Scientist: A helix of the bacterial ribonuclease VapC presents an arginine to both polar and aromatic side chains of our 63-residue minibinder.

The target is: MIVVDTSVWIDWFQNKSTPQVTTLDDIGDLTDVLIGDIILLEILQGERSDKLAAAIHSRLKRFGFVPMLTPELAVKAAANYRKLRGLGKTVRKTADLIIGTYCIEHGHKLLQNDRDFQPMADHLGLQLA

The starting binder is: HEEIERVAEEINEAEEQAKTKELKNAFGELFAEMYQRLANDEPEEEIIREIREKLEELKRRNQ

Predicted starting complex, target first:
Amino acid sequence: MIVVDTSVWIDWFQNKSTPQVTTLDDIGDLTDVLIGDIILLEILQGERSDKLAAAIHSRLKRFGFVPMLTPELAVKAAANYRKLRGLGKTVRKTADLIIGTYCIEHGHKLLQNDRDFQPMADHLGLQLA
Amino acid sequence: HEEIERVAEEINEAEEQAKTKELKNAFGELFAEMYQRLANDEPEEEIIREIREKLEELKRRNQ
């Protein structure tokens, strides 16, 4: 499965030309694409009005929505943070830590344009699409 | 809000049925146009009418 990070979704529905948007557009089977609940939150909270948020939410309904954060995942994400810190690395955003840990635990690839994920890819086995 | 949501769903359905990548991209561009015009505070009724006209043209090309 492929989890697509917030910034790629924003570029996608704005029809921007990026390598990540091209990769997303080339996915033939939409059942391979997941939208995490935390990612949906980040997408919609960035809209300045209920009207814009509703338009985006409706645009995204064709993809699979999944809950990401559970108590079990929170324990694993916290352990990942401490492991990276012991290597002198940091993931700055808690949301990115959760998203990356979810992908690791489920064997999903992450399609992203955010260097905050790089320590998890380098040290924790996060697979980047 | 409800009419905008319906238009977005219509675009989704048409894009799912797109027979070519060129048409799939055109449906995506149509959503982006609607989004941008809403963000620029253009009148919602004009956006809906014009987007639906373009949607029907694209759907005819898809037949």

Colleague: That is target Arg59. All structures and outcomes here are computed predictions, untested by experiment. Each variant builds on the best design so far, the incumbent, and is compared with it.

Scientist: Do H1F and A8V reduce the binder's affinity?

Colleague: No, predicted affinity increases, and both carry forward. Phe1, at the binder's tip, keeps histidine's contacts with target Asp50 and Lys51 and adds Ala54. Val8, in the first helix, extends alanine's contact with target Ser58 to Ala55 and Arg59. Either may help by burying more nonpolar surface.

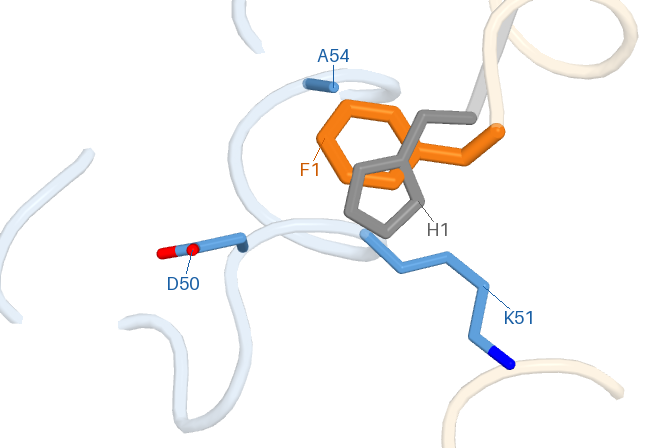
H1F beside target Asp50, Lys51 and Ala54, with the old side chain gray, the new orange and the target's residues blue. Here and below, any dashes link polar atoms that lie close in one sampled model; the text goes by what most predictions agree on, which may be fewer bonds.

Scientist: Would F1D with N12D be a step backward?

Colleague: Yes, predicted binding worsens sharply. Asp1 loses nearly all the ring's packing. Asp12 forms salt bridges with target Arg59 and Arg62, but drops asparagine's hydrogen bond to the Ser58 backbone.

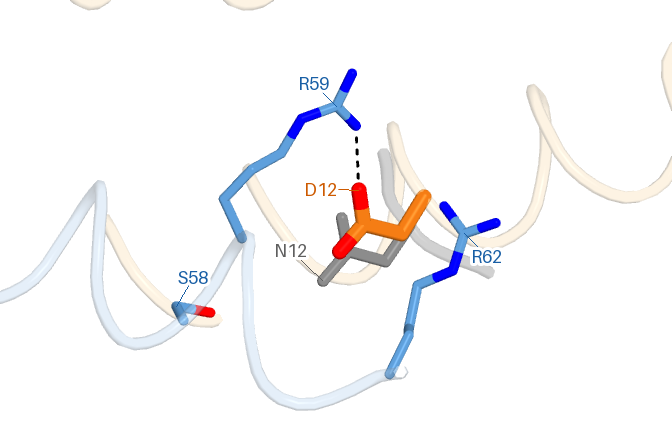
N12D with target Ser58, Arg59 and Arg62.

Scientist: Is binding tighter or looser with G28W, E29N and L38Y?

Colleague: Looser, as modelled. In the second helix, Trp28 reaches target Trp12 and Phe13, but Asn29 loses glutamate's faint touch on target Asn15, and Tyr38 only grazes target Lys51, where leucine packs.

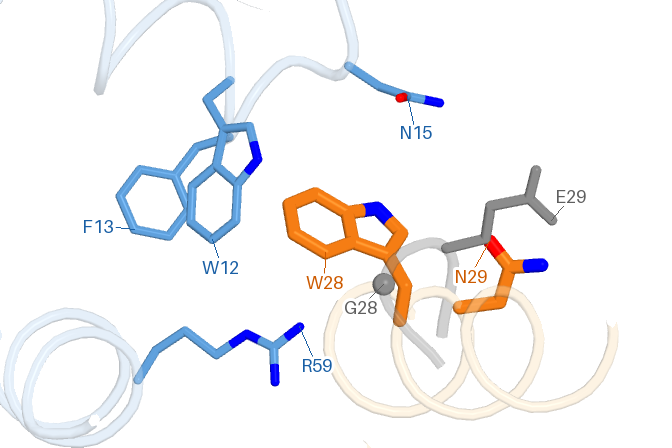
G28W and E29N near target Trp12, Phe13, Asn15 and Arg59.

Scientist: How do V8I, E15F and F31H affect recognition?

Colleague: Predicted recognition suffers badly. Ile8 keeps valine's contacts, while Phe15 trades salt bridges to both target arginines for Trp12. Phe31 nestles against target Phe13, Ala55, Ile56 and Arg59; the more polar His31 retains only Arg59.

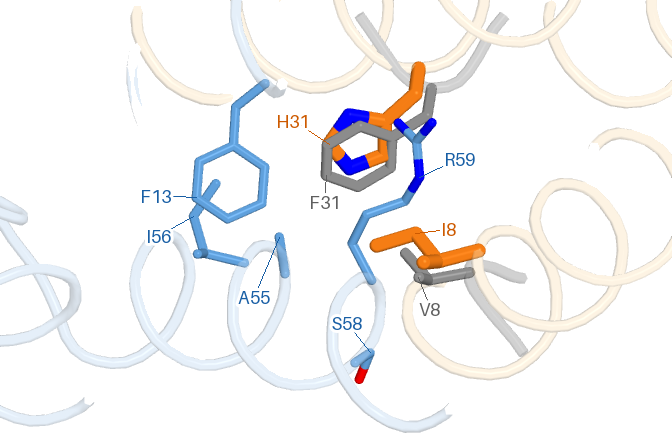
F31H and V8I with target Phe13, Ala55, Ile56, Ser58 and Arg59.

Scientist: True or false: I11P, E15D and Y35F would outperform the incumbent.

Colleague: False, they are expected to fall far short. No reliable pose emerges. Proline may disrupt the first helix, Asp15 has less reach toward the target arginines, and Phe35 lacks the hydroxyl that bonds to target Glu47.

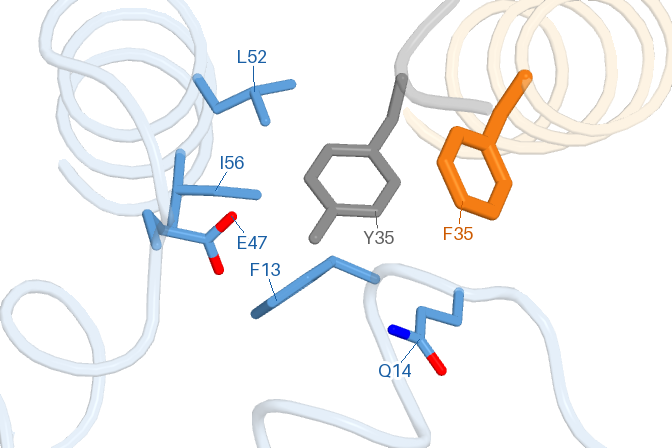
Y35F, laid onto the earlier pose, with target Phe13, Gln14, Glu47, Leu52 and Ile56.

Scientist: Do E5Q and F31Y lower affinity?

Colleague: Yes, predicted affinity drops steeply. Gln5 adds target Ser58 to its Ala54 contact, but Tyr31 loses target Phe13, Ala55 and Ile56. That greasy patch may not tolerate a hydroxyl.

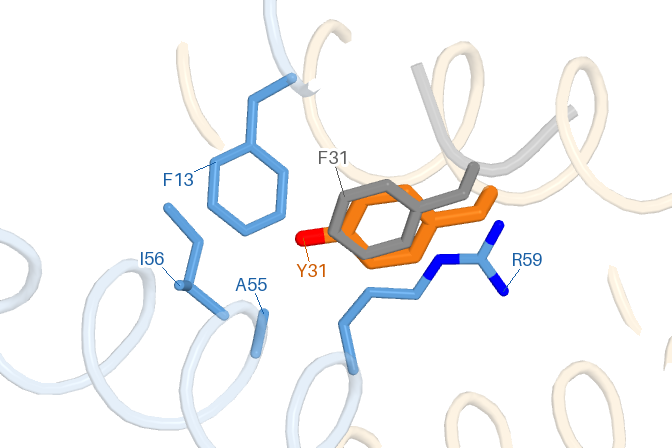
F31Y with target Phe13, Ala55, Ile56 and Arg59.

Scientist: Would E15H, E29Q and M34L set the binder back?

Colleague: No, they are a predicted step forward and join the incumbent. Gln29 turns a faint touch on target Asn15 into a hydrogen bond, and Leu34 newly brushes target Ala55. His15 gives up both arginine salt bridges, so those appear dispensable.

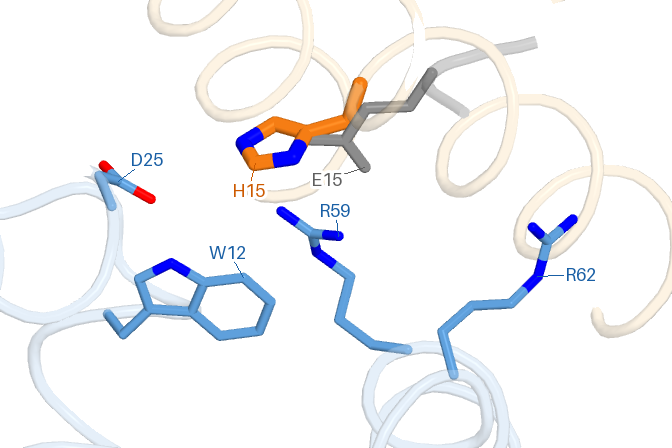
E15H with target Trp12, Asp25, Arg59 and Arg62.

Scientist: Do E9M and E13D tighten or loosen binding?

Colleague: Neither; predicted binding is similar, so the incumbent stays. Met9 swaps a salt bridge with target Arg62 for packing there and on Lys61. Asp13 picks up that bridge, perhaps compensating.

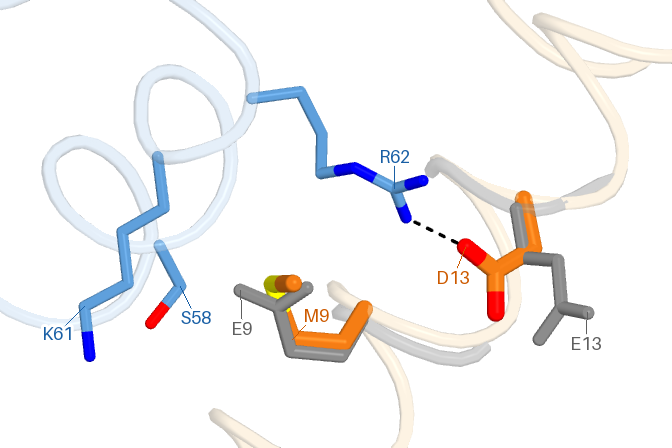
E9M and E13D near target Ser58, Lys61 and Arg62.

Scientist: What do N12L and L38Y do to recognition?

Colleague: It suffers greatly in the prediction. Leu12 packs against target Trp12 and Arg59, but cannot make asparagine's side-chain hydrogen bonds. Tyr38 replaces light contacts with packing on target Ser49 and Leu52. The binder shifts, and its Phe1 comes away.

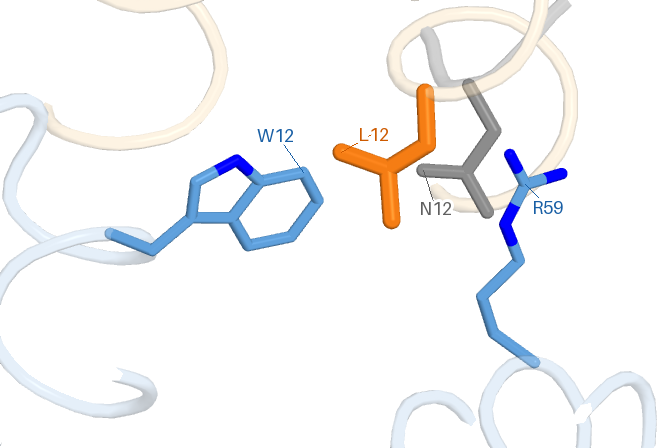
N12L with target Trp12 and Arg59, the old binder laid onto the new pose.

Scientist: True or false: F1H, H15E and Q29E would beat the incumbent.

Colleague: False, they are predicted to underperform. Glu15 regains its salt bridges, but His1 holds only target Lys51, and Glu29 loses the hydrogen bond to target Asn15.

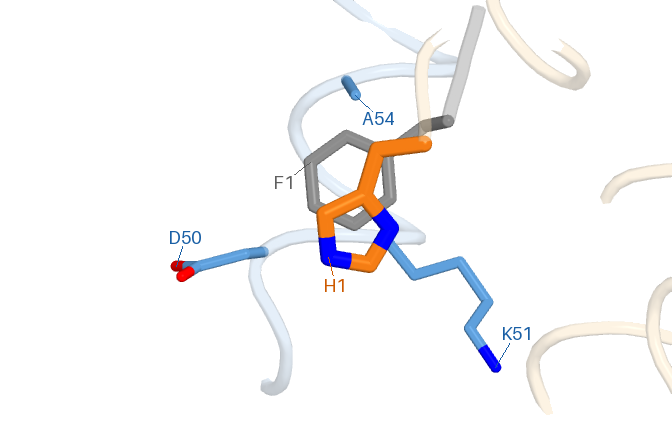
F1H with target Asp50, Lys51 and Ala54.

Scientist: Do N12D and K24R cost affinity?

Colleague: Yes, predicted affinity falls a long way. Arg24 turns slight contact with target Asp25 into a salt bridge, and Asp12 pairs with both target arginines. But aspartate has no hydrogen to donate to the target Ser58 backbone, which may matter more.

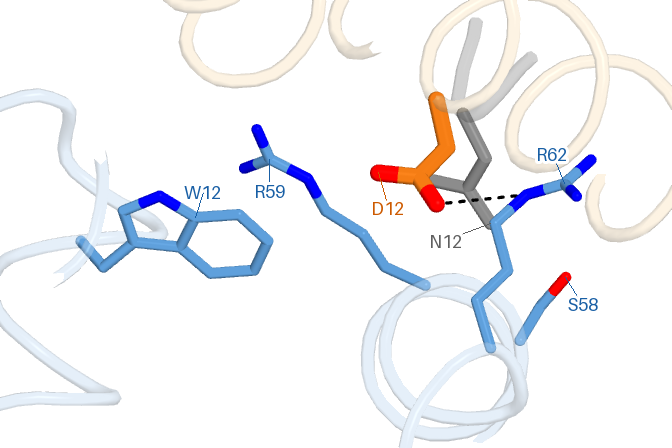
N12D with target Trp12, Ser58, Arg59 and Arg62.

Scientist: Would L34A, L38K and N40T be a step backward?

Colleague: Yes, a large one as computed, with no dependable pose. The original residues only skim the target, so contacts explain little. Losing two leucines might destabilize the binder, and Lys38 might repel target Lys51.

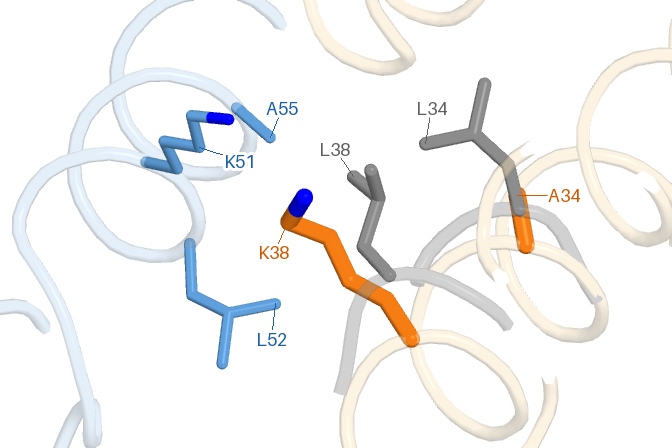
L38K and L34A near target Lys51, Leu52 and Ala55.

Scientist: Is binding tighter or looser with F1H, E10R and H15V?

Colleague: Looser, by prediction. His1 keeps phenylalanine's partners, binder position 10 stays clear of the target, and Val15 loses only faint touches. Elsewhere, binder Asn25 loses its hydrogen bond to target Asn15, but the cause is unclear.

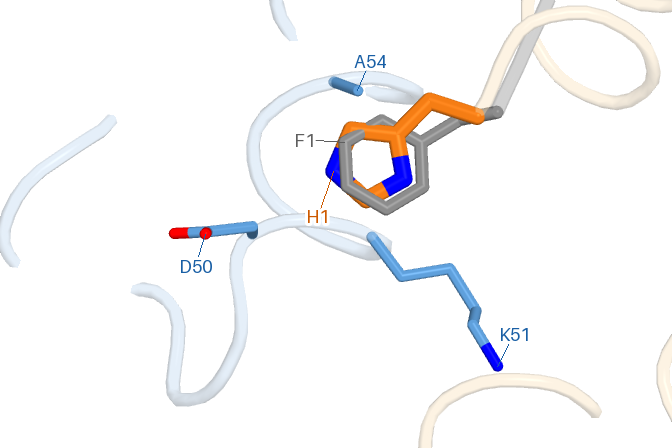
F1H beside target Asp50, Lys51 and Ala54.

Scientist: How does recognition respond to I4V and F31Q?

Colleague: Modelled recognition is far poorer. Val4 grazes target Ala55 as isoleucine does, while Gln31 keeps only target Arg59. Abandoning the nonpolar patch is again the likelier cause.

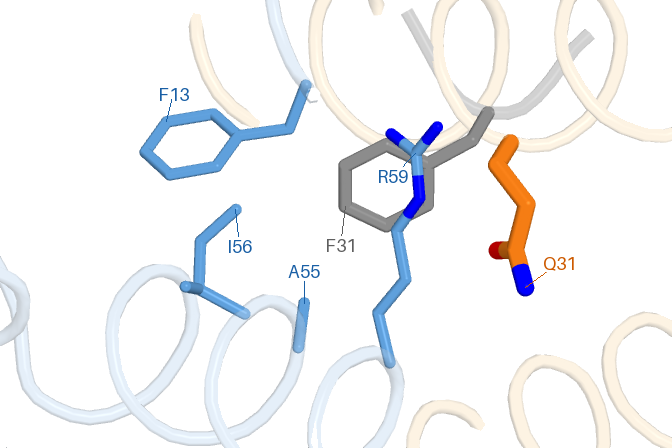
F31Q with target Phe13, Ala55, Ile56 and Arg59.

Scientist: True or false: N12D with N25Q would outperform the incumbent.

Colleague: False, it is expected to bind less well. Gln25 still reaches target Asn15, now through a backbone hydrogen bond. Asp12 once more exchanges the target Ser58 bond for salt bridges.

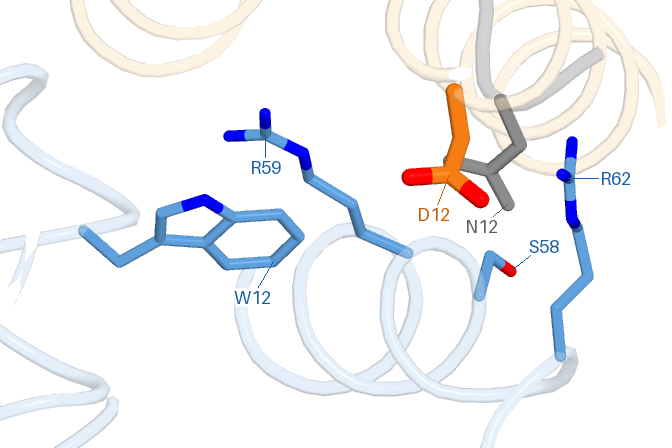
N12D among target Trp12, Ser58, Arg59 and Arg62.

Scientist: Do E2P and D41E reduce affinity?

Colleague: No, predicted affinity rises, and both carry forward. Neither touches the target steadily, and loop residue Glu41 loses aspartate's brush with target Arg48. Binder Ile4 regains packing on target Lys51 and Ala55. Proline may suit the start of a helix, but the direct contacts don't explain the gain.

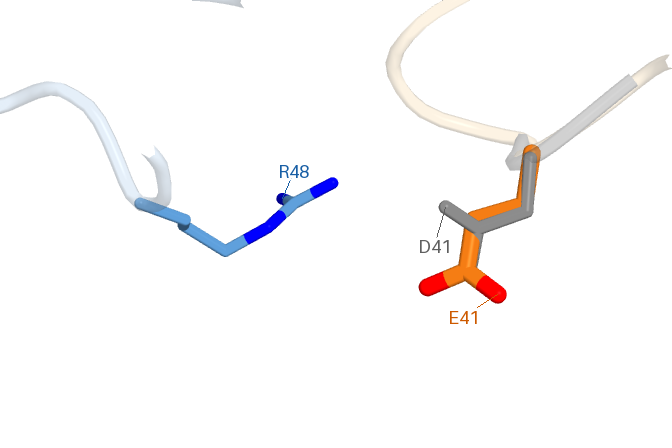
D41E near target Arg48.

Scientist: Would E5P, K21F and F31G be a setback?

Colleague: Yes, predicted binding worsens drastically, with no trustworthy pose. Pro5 may strain the first helix, Phe21 cannot keep lysine's salt bridge to target Asp26, and Gly31 has no side chain to cover the nonpolar patch.

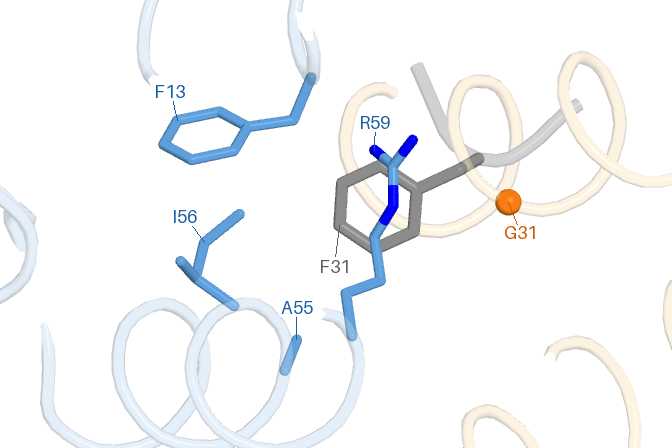
F31G with target Phe13, Ala55, Ile56 and Arg59.

Scientist: Do V8T and E9L bind more tightly or more loosely?

Colleague: More loosely, as computed. Thr8 keeps valine's contacts with target Ser58 and Arg59, and Leu9 packs on target Lys61, which glutamate hardly reaches. Burying a hydroxyl or removing negative charge beside basic residues could be responsible.

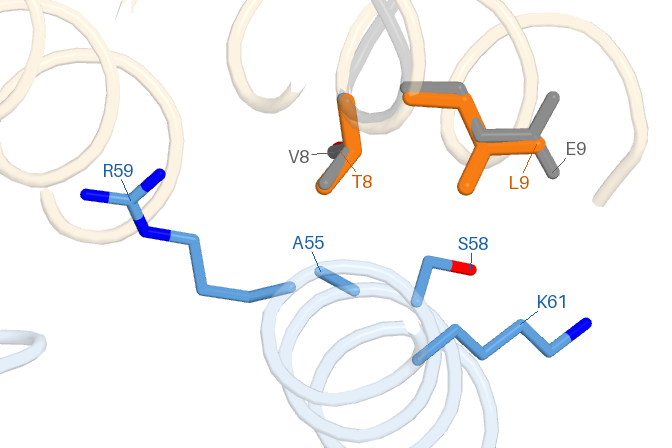
V8T and E9L near target Ala55, Ser58, Arg59 and Lys61.

Scientist: What effect do E13Y and E16Y have on recognition?

Colleague: Predicted recognition is essentially unchanged, so the incumbent stays. Tyr13 firms up a faint contact with target Arg62. Tyr16 keeps target Leu30 and adds Phe63, but replaces the Arg62 salt bridge with packing, apparently an even trade.

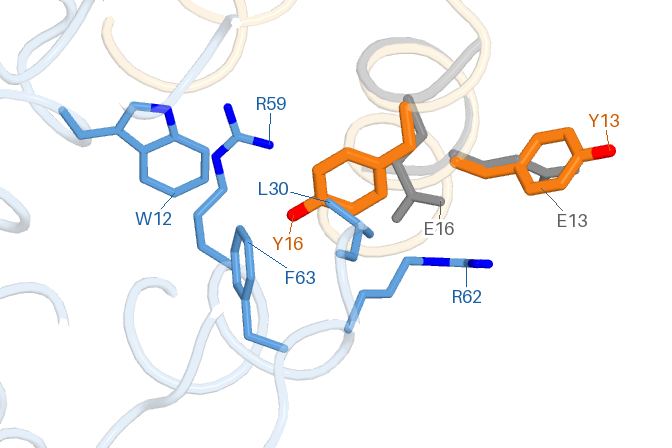
E16Y and E13Y near target Trp12, Leu30, Arg59, Arg62 and Phe63.

Scientist: Which design is best overall?

Colleague: The one carrying H1F, E2P, A8V, E15H, E29Q, M34L and D41E, predicted to bind far better than the start, with a confidently modelled interface.

Its sequence is: FPEIERVVEEINEAHEQAKTKELKNAFGQLFAELYQRLANEEPEEEIIREIREKLEELKRRNQ

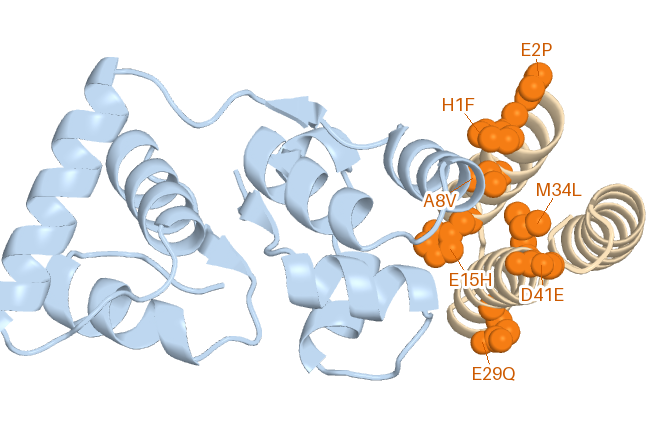
The final complex, with the target pale blue, the binder pale orange and side chains that differ from the start as orange spheres.

Scientist: What does this target want from a binder?

Colleague: Every change comes with others, so individual roles are inferred. The predictions favor Phe31 on the nonpolar patch of target Phe13, Ala55 and Ile56, and neutral Asn12 hydrogen-bonding to target Ser58 and Arg59. They favor nonpolar Phe1 and Val8 along that same target helix, and Gln29's amide at target Asn15. The best design also retains Tyr35 bonding to target Glu47, and lysine at 21 pairing with target Asp26.

They disfavor polar groups or glycine at binder position 31, aspartate or leucine at 12, tyrosine or lysine at 38, and probably proline within the first helix beyond its start. Although the site is rich in arginine, extra salt bridges seem a poor trade for snug packing and well-placed hydrogen bonds.